A glutamate on a helix of the target, a DUF2383 domain-containing protein from Bacillales, met two side chains of the starting antibody Fv, one through a salt bridge and one through a hydrogen bond. All structures and binding outcomes here were computed, and none was measured.

Target sequence: MENEEDLQQFLQASIDHEEEMMRTYLIEAERIHRNDDLKLRLREFAEGNAKRSRQLIDEMNRMRDA

Starting Fv: VH: QVQLVQSGAEVKKPGASVKVSCKASGYSFTGYYMHWVRQAPGQGLEWMGRINPYDGETKYAPRLQDRVTMTRDTSTSTVYMELSSLRSEDTAVYYCARENRTSPAYWGQGTTVTVSS VL: DVVMTQSPLSLPVTLGQPASISCKSSQSLAILDIYGRLNWFQQRPGQSPRRLIYEISKRASGVPDRFSGSGSGTDFTLKISRVEAEDVGVYYCMQNLFQEGTFGQGTRLEIK

In silico complex, binder last:
């Protein structure tokens, strides 16, 4: 049986990681000037990070008391 | 049931440090981020930073990063905020607030810190 | 740094009339699924702040349904459908994207 505090911390760390990657993709997309397709795909990756972050937040809230 | 009780008012001179405590009860202390927010007289709210009580990891507002330190003591369910090299502009009410769904949801009563010569 | 800009800064309102407060972020990090990073707080005179709205549009426990939040991208709105005397105070939006919080400068709501 997993320790509940360790599982909550894993979810928190995963949320933080998704947000860091989202920021990274957005920053790099803004620097791209000669490859519109890659620029768009990086923005789509960032949207994926944002969606997963929300799912992870929901999972963490489902686990919590109070 | 969630309660955050802060230490009492402080009067300090410029150049000193202040350490404000925030004692938590009614929930699993290590499971939620704790934020610190301050409010100078007649002014708006300023986010100062947050601490993860699980492992002590912190993130500070860039304006304050060189002067603020947040710590916690899990045995007493208490978070501390220390601000060094105080200036008159640091006169404010200081709040702790427990995070819920990524934002500060439950607030302490506030601690007045007055910095005067 | 993300700057949150509120308007108006002062909002005199007649009792029973609607009120609307705008909050705009300086960064075009308008990813549709980051909506949970915009919050609204109320601070009544002499009191600690109270969370009203989280995740753009969700009311915190105990908040009357006359309060509603909406918005997307960089533009967000708090509405009070019928202002009551107890609504006097200062309202703040807050964005906490990337684990860093930023408040708007506040909107003082007064009964005229």
């Amino acid at each position: 049986m997993e320790n509940e505090e360790d599982l909550q911390q894993f979810l928190q760390a995963s949320i933080d990681h998704e947000e860091e990657m989202m920021r990274t993709y957005l920053i790099e997309a803004e620097r791209i000037h000669r490859n519109d397709d890659l620029k768009l795909r990086l923005r789509e990756f960032a949207e994926g990070n944002a969606k997963r972050s929300r799912q992870l937040i929901d999972e963490m809230n489902r686990m919590r008391d109070a | 049931q969630v309660q955050l009780v802060q230490s009492g008012a402080e009067v300090k001179k410029p150049g000193a440090s202040v350490k404000v405590s925030c004692k938590a009860s009614g929930y699993s202390f290590t499971g939620y981020y704790m934020h610190w927010v301050r409010q100078a007289p007649g002014q708006g709210l300023e986010w100062m930073g947050r601490i993860n009580p699980y492992d002590g990891e912190t993130k500070y507002a860039p304006r304050l990063q060189d002067r603020v330190t947040m710590t916690r003591d899990t045995s007493t369910s208490t978070v501390y905020m220390e601000l060094s090299s105080l200036r008159s502009e640091d006169t404010a009410v200081y709040y702790c607030a427990r995070e819920n769904r990524t934002s500060p949801a439950y607030w302490g009563q506030g601690t007045t810190v007055t910095v005067s010569s | 740094d993300v700057v949150m800009t509120q308007s108006p800064l002062s909002l005199p309102v007649t009792l029973g009339q609607p009120a609307s407060i705008s909050c705009k972020s300086s960064q075009s990090l308008a990813i549709l699924d980051i909506y949970g990073r915009l919050n609204w707080f109320q601070q009544r005179p002499g009191q600690s702040p109270r969370r009203l709205i989280y995740e753009i549009s969700k009311r915190a426990s105990g908040v009357p349904d006359r309060f509603s939040g909406s918005g997307s991208g960089t533009d967000f709105t708090l509405k009070i459908s019928r202002v009551e005397a107890e609504d006097v105070g200062v309202y703040y939006c807050m964005q906490n994207l990337f684990q860093e919080g930023t408040f708007g400068q506040g909107t003082r709501l007064e009964i005229k």

Antibody residues are marked HC (heavy chain) or LC (light chain) and numbered sequentially along each chain; unmarked residues are the target's. The glutamate was Glu19, and its partners were LC Arg37 and LC Gln99. Each mutant was made from, and compared with, the best design so far, called the parent.

With HC Asn52 to Asp and LC Asp33 to Arg, affinity was expected to fall sharply. HC Asn52 had hydrogen-bonded to Gln9, and LC Asp33 had grazed Arg54. Repulsion between arginines may have contributed, but the mutant could not be placed reliably.

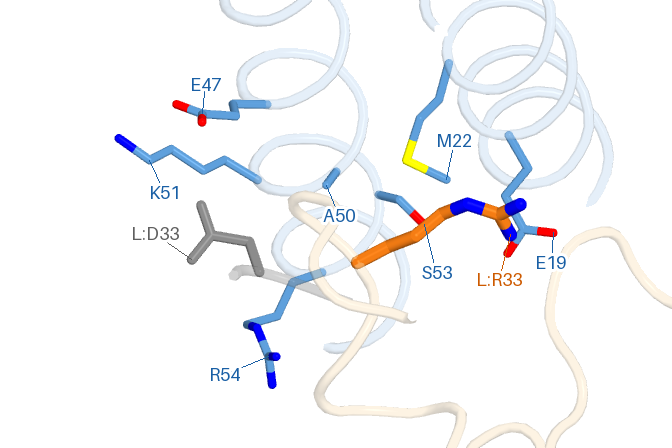
LC Asp33 to Arg, overlaid on the parent's pose near Lys51 and Arg54, with the old side chain gray, the new orange and target residues blue. These views use one predicted model apiece and draw its polar contacts as dashes; the discussion ignores those that don't recur across predictions.

LC Asp33 to Pro with LC Arg37 to Leu: predicted binding deteriorated greatly. Leucine could not keep the Glu19 salt bridge, and proline may have strained the loop, though the pose was uncertain.

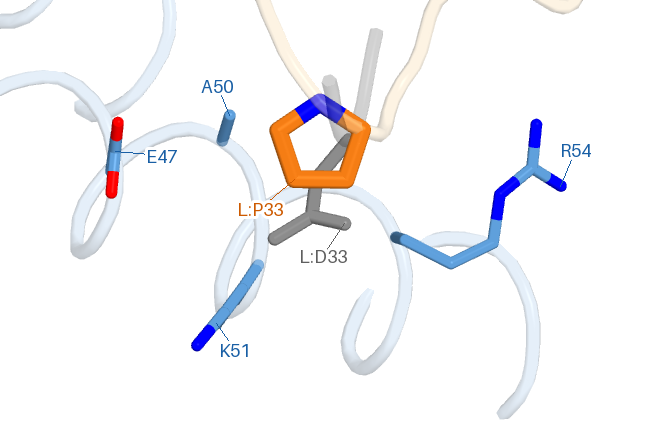
LC Asp33 to Pro, with Glu47, Lys51 and Arg54.

Binding after HC Gly26 to Arg, HC Gly31 to Asn and HC Tyr54 to Asp was predicted to be far weaker. The tyrosine had lain against Glu5 and Gln9 and hydrogen-bonded to Asp6. Aspartate plausibly suited that acidic patch poorly, but no dependable pose emerged.

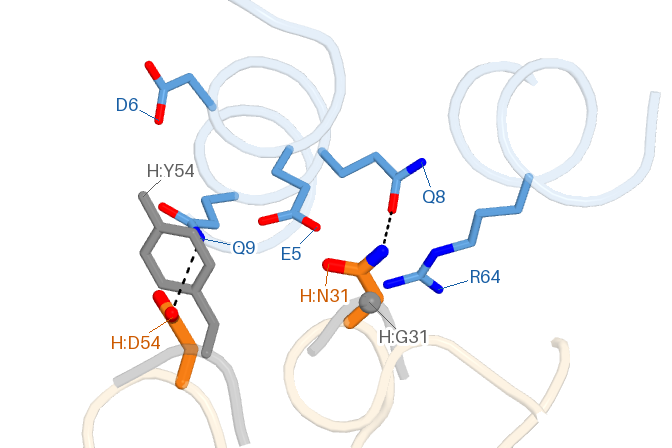
HC Tyr54 to Asp and HC Gly31 to Asn, with Glu5, Asp6, Gln9 and Arg64.

With HC Asn52 to Arg and HC Glu99 to Tyr, affinity was expected to decrease. Neither new side chain held a steady contact, and the Gln9 hydrogen bond vanished. The pose shifted, forming some new contacts but breaking the bond from HC Tyr54 to Asp6.

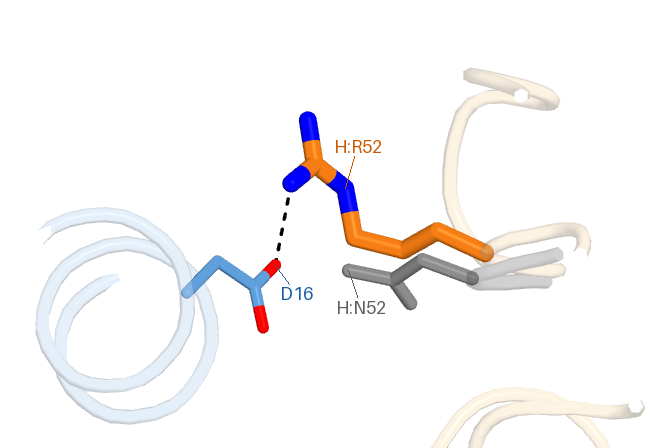
HC Asn52 to Arg, with Asp16 and the parent overlaid on the new pose.

HC Arg101 to Tyr with LC Arg37 to Leu: predicted binding held steady, and the parent was retained. Salt bridges to Asp58 and Glu19 disappeared, perhaps offset by the tyrosine's hydrogen bond to Asp65 and a new bridge from LC Glu100 to Arg23.

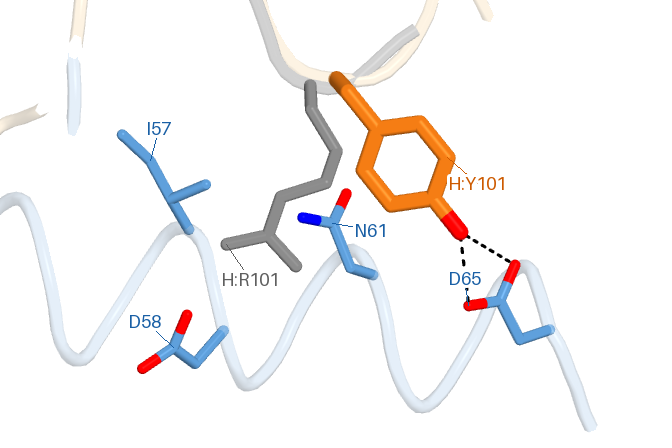
HC Arg101 to Tyr, with Asp58, Asn61 and Asp65.

Modelled binding after HC Gly31 to Asn and LC Ile34 to Ala was about the same, so neither swap was kept. Asparagine preserved the backbone hydrogen bond to Arg64 and added a bond to Gln8, while the small alanine gave up packing against Ala50. The effects may have cancelled.

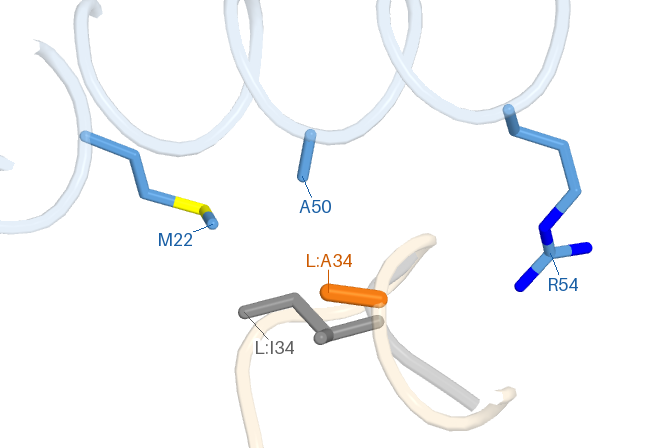
LC Ile34 to Ala, with Met22, Ala50 and Arg54.

With HC Gly31 to Arg and LC Arg37 to Trp, affinity was expected to drop. One swap put positive charge at a position that had bonded to Arg64, and the other removed Glu19's charged partner. Without a trustworthy pose, either explanation remained tentative.

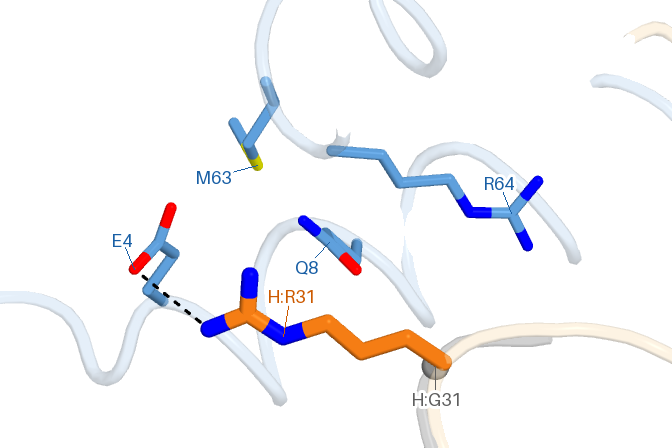
HC Gly31 to Arg, with Gln8, Met63 and Arg64.

HC Asn100 to Tyr with LC Ile34 to Tyr: predicted binding improved, and this mutant became the parent. LC Tyr34 rested against Arg54, whereas isoleucine had met Ala50; aromatic rings often pair well with arginine. HC Tyr100 only brushed Asp65, but neighbouring HC Arg101 gained a salt bridge to it. Either swap could have been responsible.

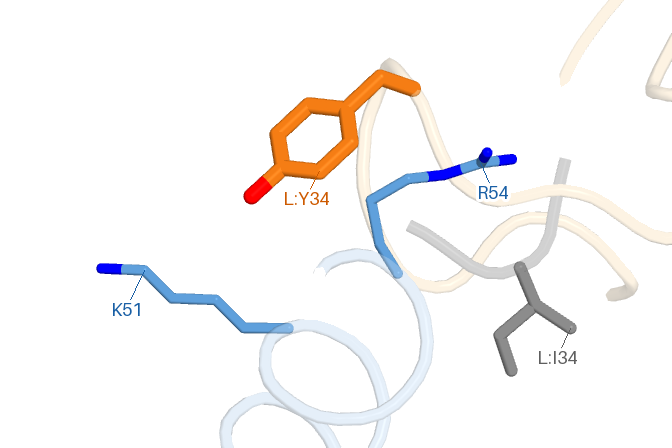
LC Ile34 to Tyr, with Lys51 and Arg54 and the earlier binder overlaid on the new pose.

Binding after HC Gly31 to Asp, HC Asp55 to Lys and LC Phe98 to Gln was computed to be much weaker. The ring that had leaned on Arg23 was gone, but the uncertain pose left the cause unresolved.

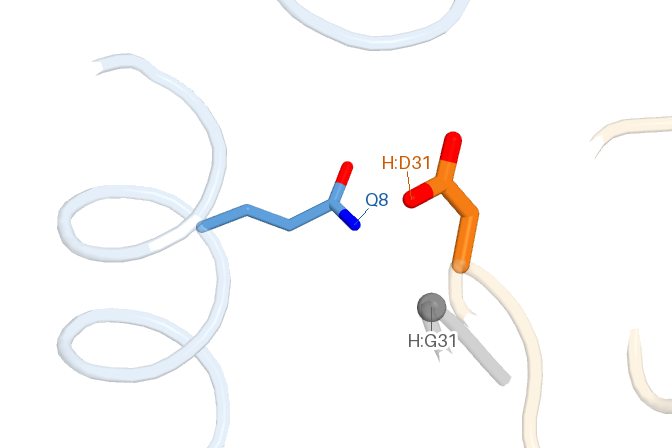
HC Gly31 to Asp, with Gln8.

With LC Leu32 to Asp and LC Tyr34 to Trp, affinity was expected to decline. Leucine had covered Glu47, Ala50 and Lys51, whereas aspartate made no lasting contact. Tryptophan packed against Lys51 instead of Arg54, with a backbone hydrogen bond to the latter. Lost nonpolar contact was one plausible cost.

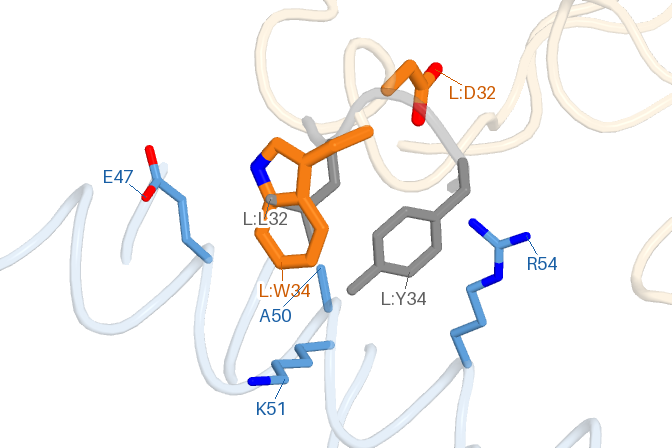
LC Tyr34 to Trp and LC Leu32 to Asp, with Glu47, Ala50, Lys51 and Arg54.

HC Tyr33 to Lys with HC Arg101 to Pro: modelled binding improved, and both swaps were carried forward. Lysine still lay against Gln12 and turned the hydrogen bond with Asp16 into a salt bridge. That pairing probably outweighed proline's loss of the Asp65 bridge, although neither swap was tested alone.

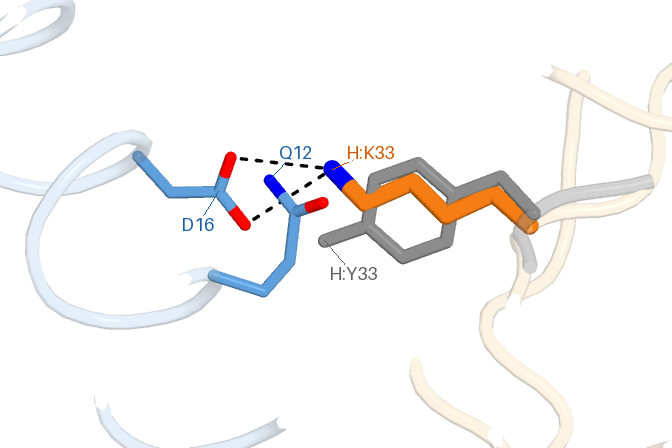
HC Tyr33 to Lys, with Gln12 and Asp16.

Binding after HC Ser28 to Tyr and LC Arg37 to Leu was predicted to be far weaker. A hydrogen bond to Glu5 gave way to packing, the Glu19 bridge disappeared, and LC Ile31 and LC Leu32 lost hold of Ala50. No new salt bridge compensated this time, which may explain the cost.

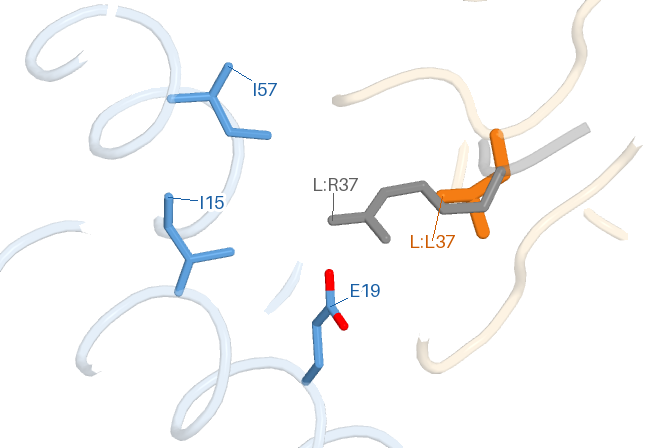
LC Arg37 to Leu, with Ile15, Glu19 and Ile57.

With HC Lys33 to Asn, LC Leu32 to Val and LC Phe98 to Asp, affinity was expected to fall steeply. Asparagine lost the Asp16 bridge, the shorter valine scarcely reached Glu47 and Ala50, and aspartate brought negative charge close to Glu19. All three could have hurt.

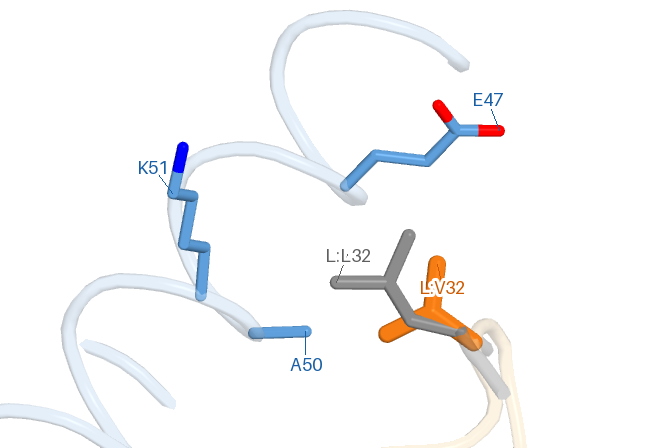
LC Leu32 to Val, with Glu47, Ala50 and Lys51.

HC Tyr100 to Ile, HC Pro101 to Tyr and LC Ile31 to Leu: computed binding deteriorated greatly. HC Ile100 lost the Arg64 packing and Asp65 hydrogen bond that tyrosine had made in this parent. HC Tyr101 reached Ile57 and Asn61, and LC Leu31 reached Met22, Leu26 and Ala46, but these gains apparently fell short as LC Tyr34 also slipped off Arg54.

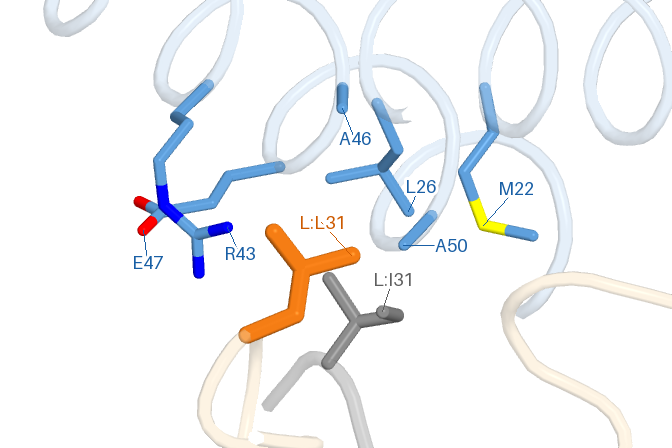
LC Ile31 to Leu, with Met22, Leu26, Ala46 and Glu47.

Binding after HC Glu57 to Asp, HC Pro101 to Arg and LC Gly36 to Arg was predicted to be stronger, making this mutant the parent. Of the three, only HC Arg101 steadily touched the target, regaining the Asn61 packing and Asp65 bridge. It was the likeliest contributor, though the others could have acted indirectly.

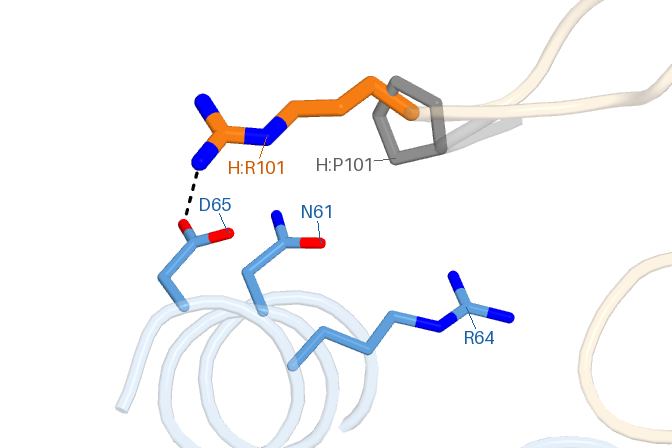
HC Pro101 to Arg, with Asn61, Arg64 and Asp65.

With HC Lys33 to Tyr and HC Arg101 to His, affinity was expected to decrease. Packing against Gln12 and Asn61 survived, but the Asp16 bridge reverted to a hydrogen bond and the Asp65 bridge vanished, suggesting that charge mattered.

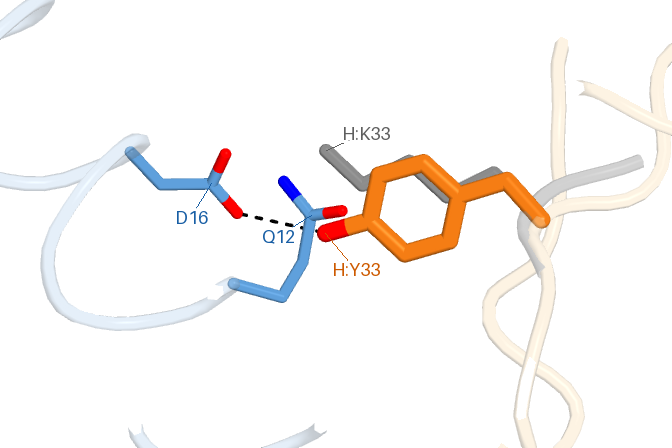
HC Lys33 to Tyr, with Gln12 and Asp16.

HC Arg101 to Tyr with LC Tyr34 to Ile: predicted binding deteriorated. HC Tyr101 lay against Ile57 and Asn61 without bridging to Asp65, while LC Ile34 kept Lys51 and Arg54 but lost Ala50. Either loss may have counted.

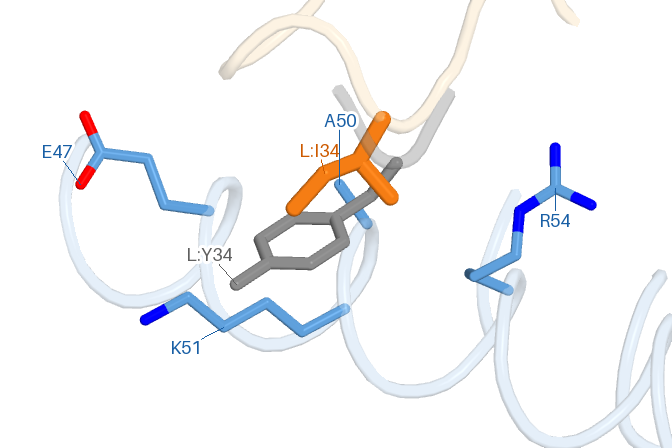
LC Tyr34 to Ile, with Ala50, Lys51 and Arg54.

The best design was therefore the last parent, predicted to bind far better than the start, with a confidently modelled interface. It carried HC Tyr33 to Lys, HC Glu57 to Asp, HC Asn100 to Tyr, LC Ile34 to Tyr and LC Gly36 to Arg, with HC Arg101 restored.

Final Fv: VH: QVQLVQSGAEVKKPGASVKVSCKASGYSFTGYKMHWVRQAPGQGLEWMGRINPYDGDTKYAPRLQDRVTMTRDTSTSTVYMELSSLRSEDTAVYYCAREYRTSPAYWGQGTTVTVSS VL: DVVMTQSPLSLPVTLGQPASISCKSSQSLAILDYYRRLNWFQQRPGQSPRRLIYEISKRASGVPDRFSGSGSGTDFTLKISRVEAEDVGVYYCMQNLFQEGTFGQGTRLEIK

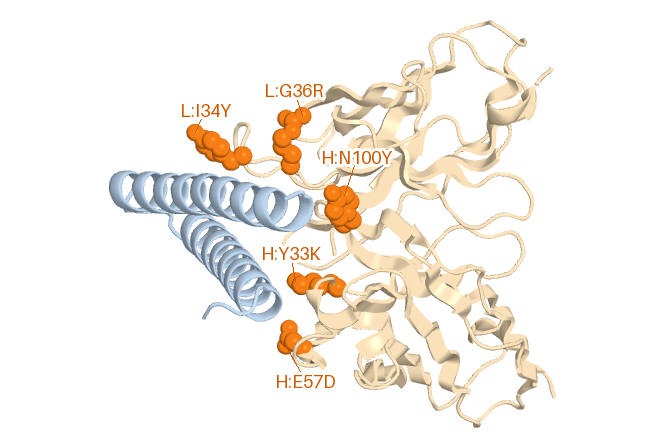
The final complex, with the target pale blue, the binder pale orange and side chains that differ from the start as orange spheres.

For this target, the predictions favored positive side chains facing three helical carboxylates: HC Lys33 at Asp16, HC Arg101 at Asp65 and LC Arg37 at Glu19. Losing such a bridge was tolerated only when another appeared. They also favored aromatic rings around these pairs, with HC Tyr54 at Asp6 and Gln9, HC Tyr100 at Asp65, LC Tyr34 at Arg54 and LC Phe98 at Met22 and Arg23. Aliphatic LC Ile31 and LC Leu32 near Glu47, and small polar HC Ser28 and HC Asn52 bonding to Glu5 and Gln9, rounded out the interface. Because swaps always came together, each preference remained an inference. On that evidence, the changes to avoid were aspartates in place of packing residues, especially beside target carboxylates, charged residues in place of HC Gly31, and extra packing bought at the expense of salt bridges or hydrogen bonds.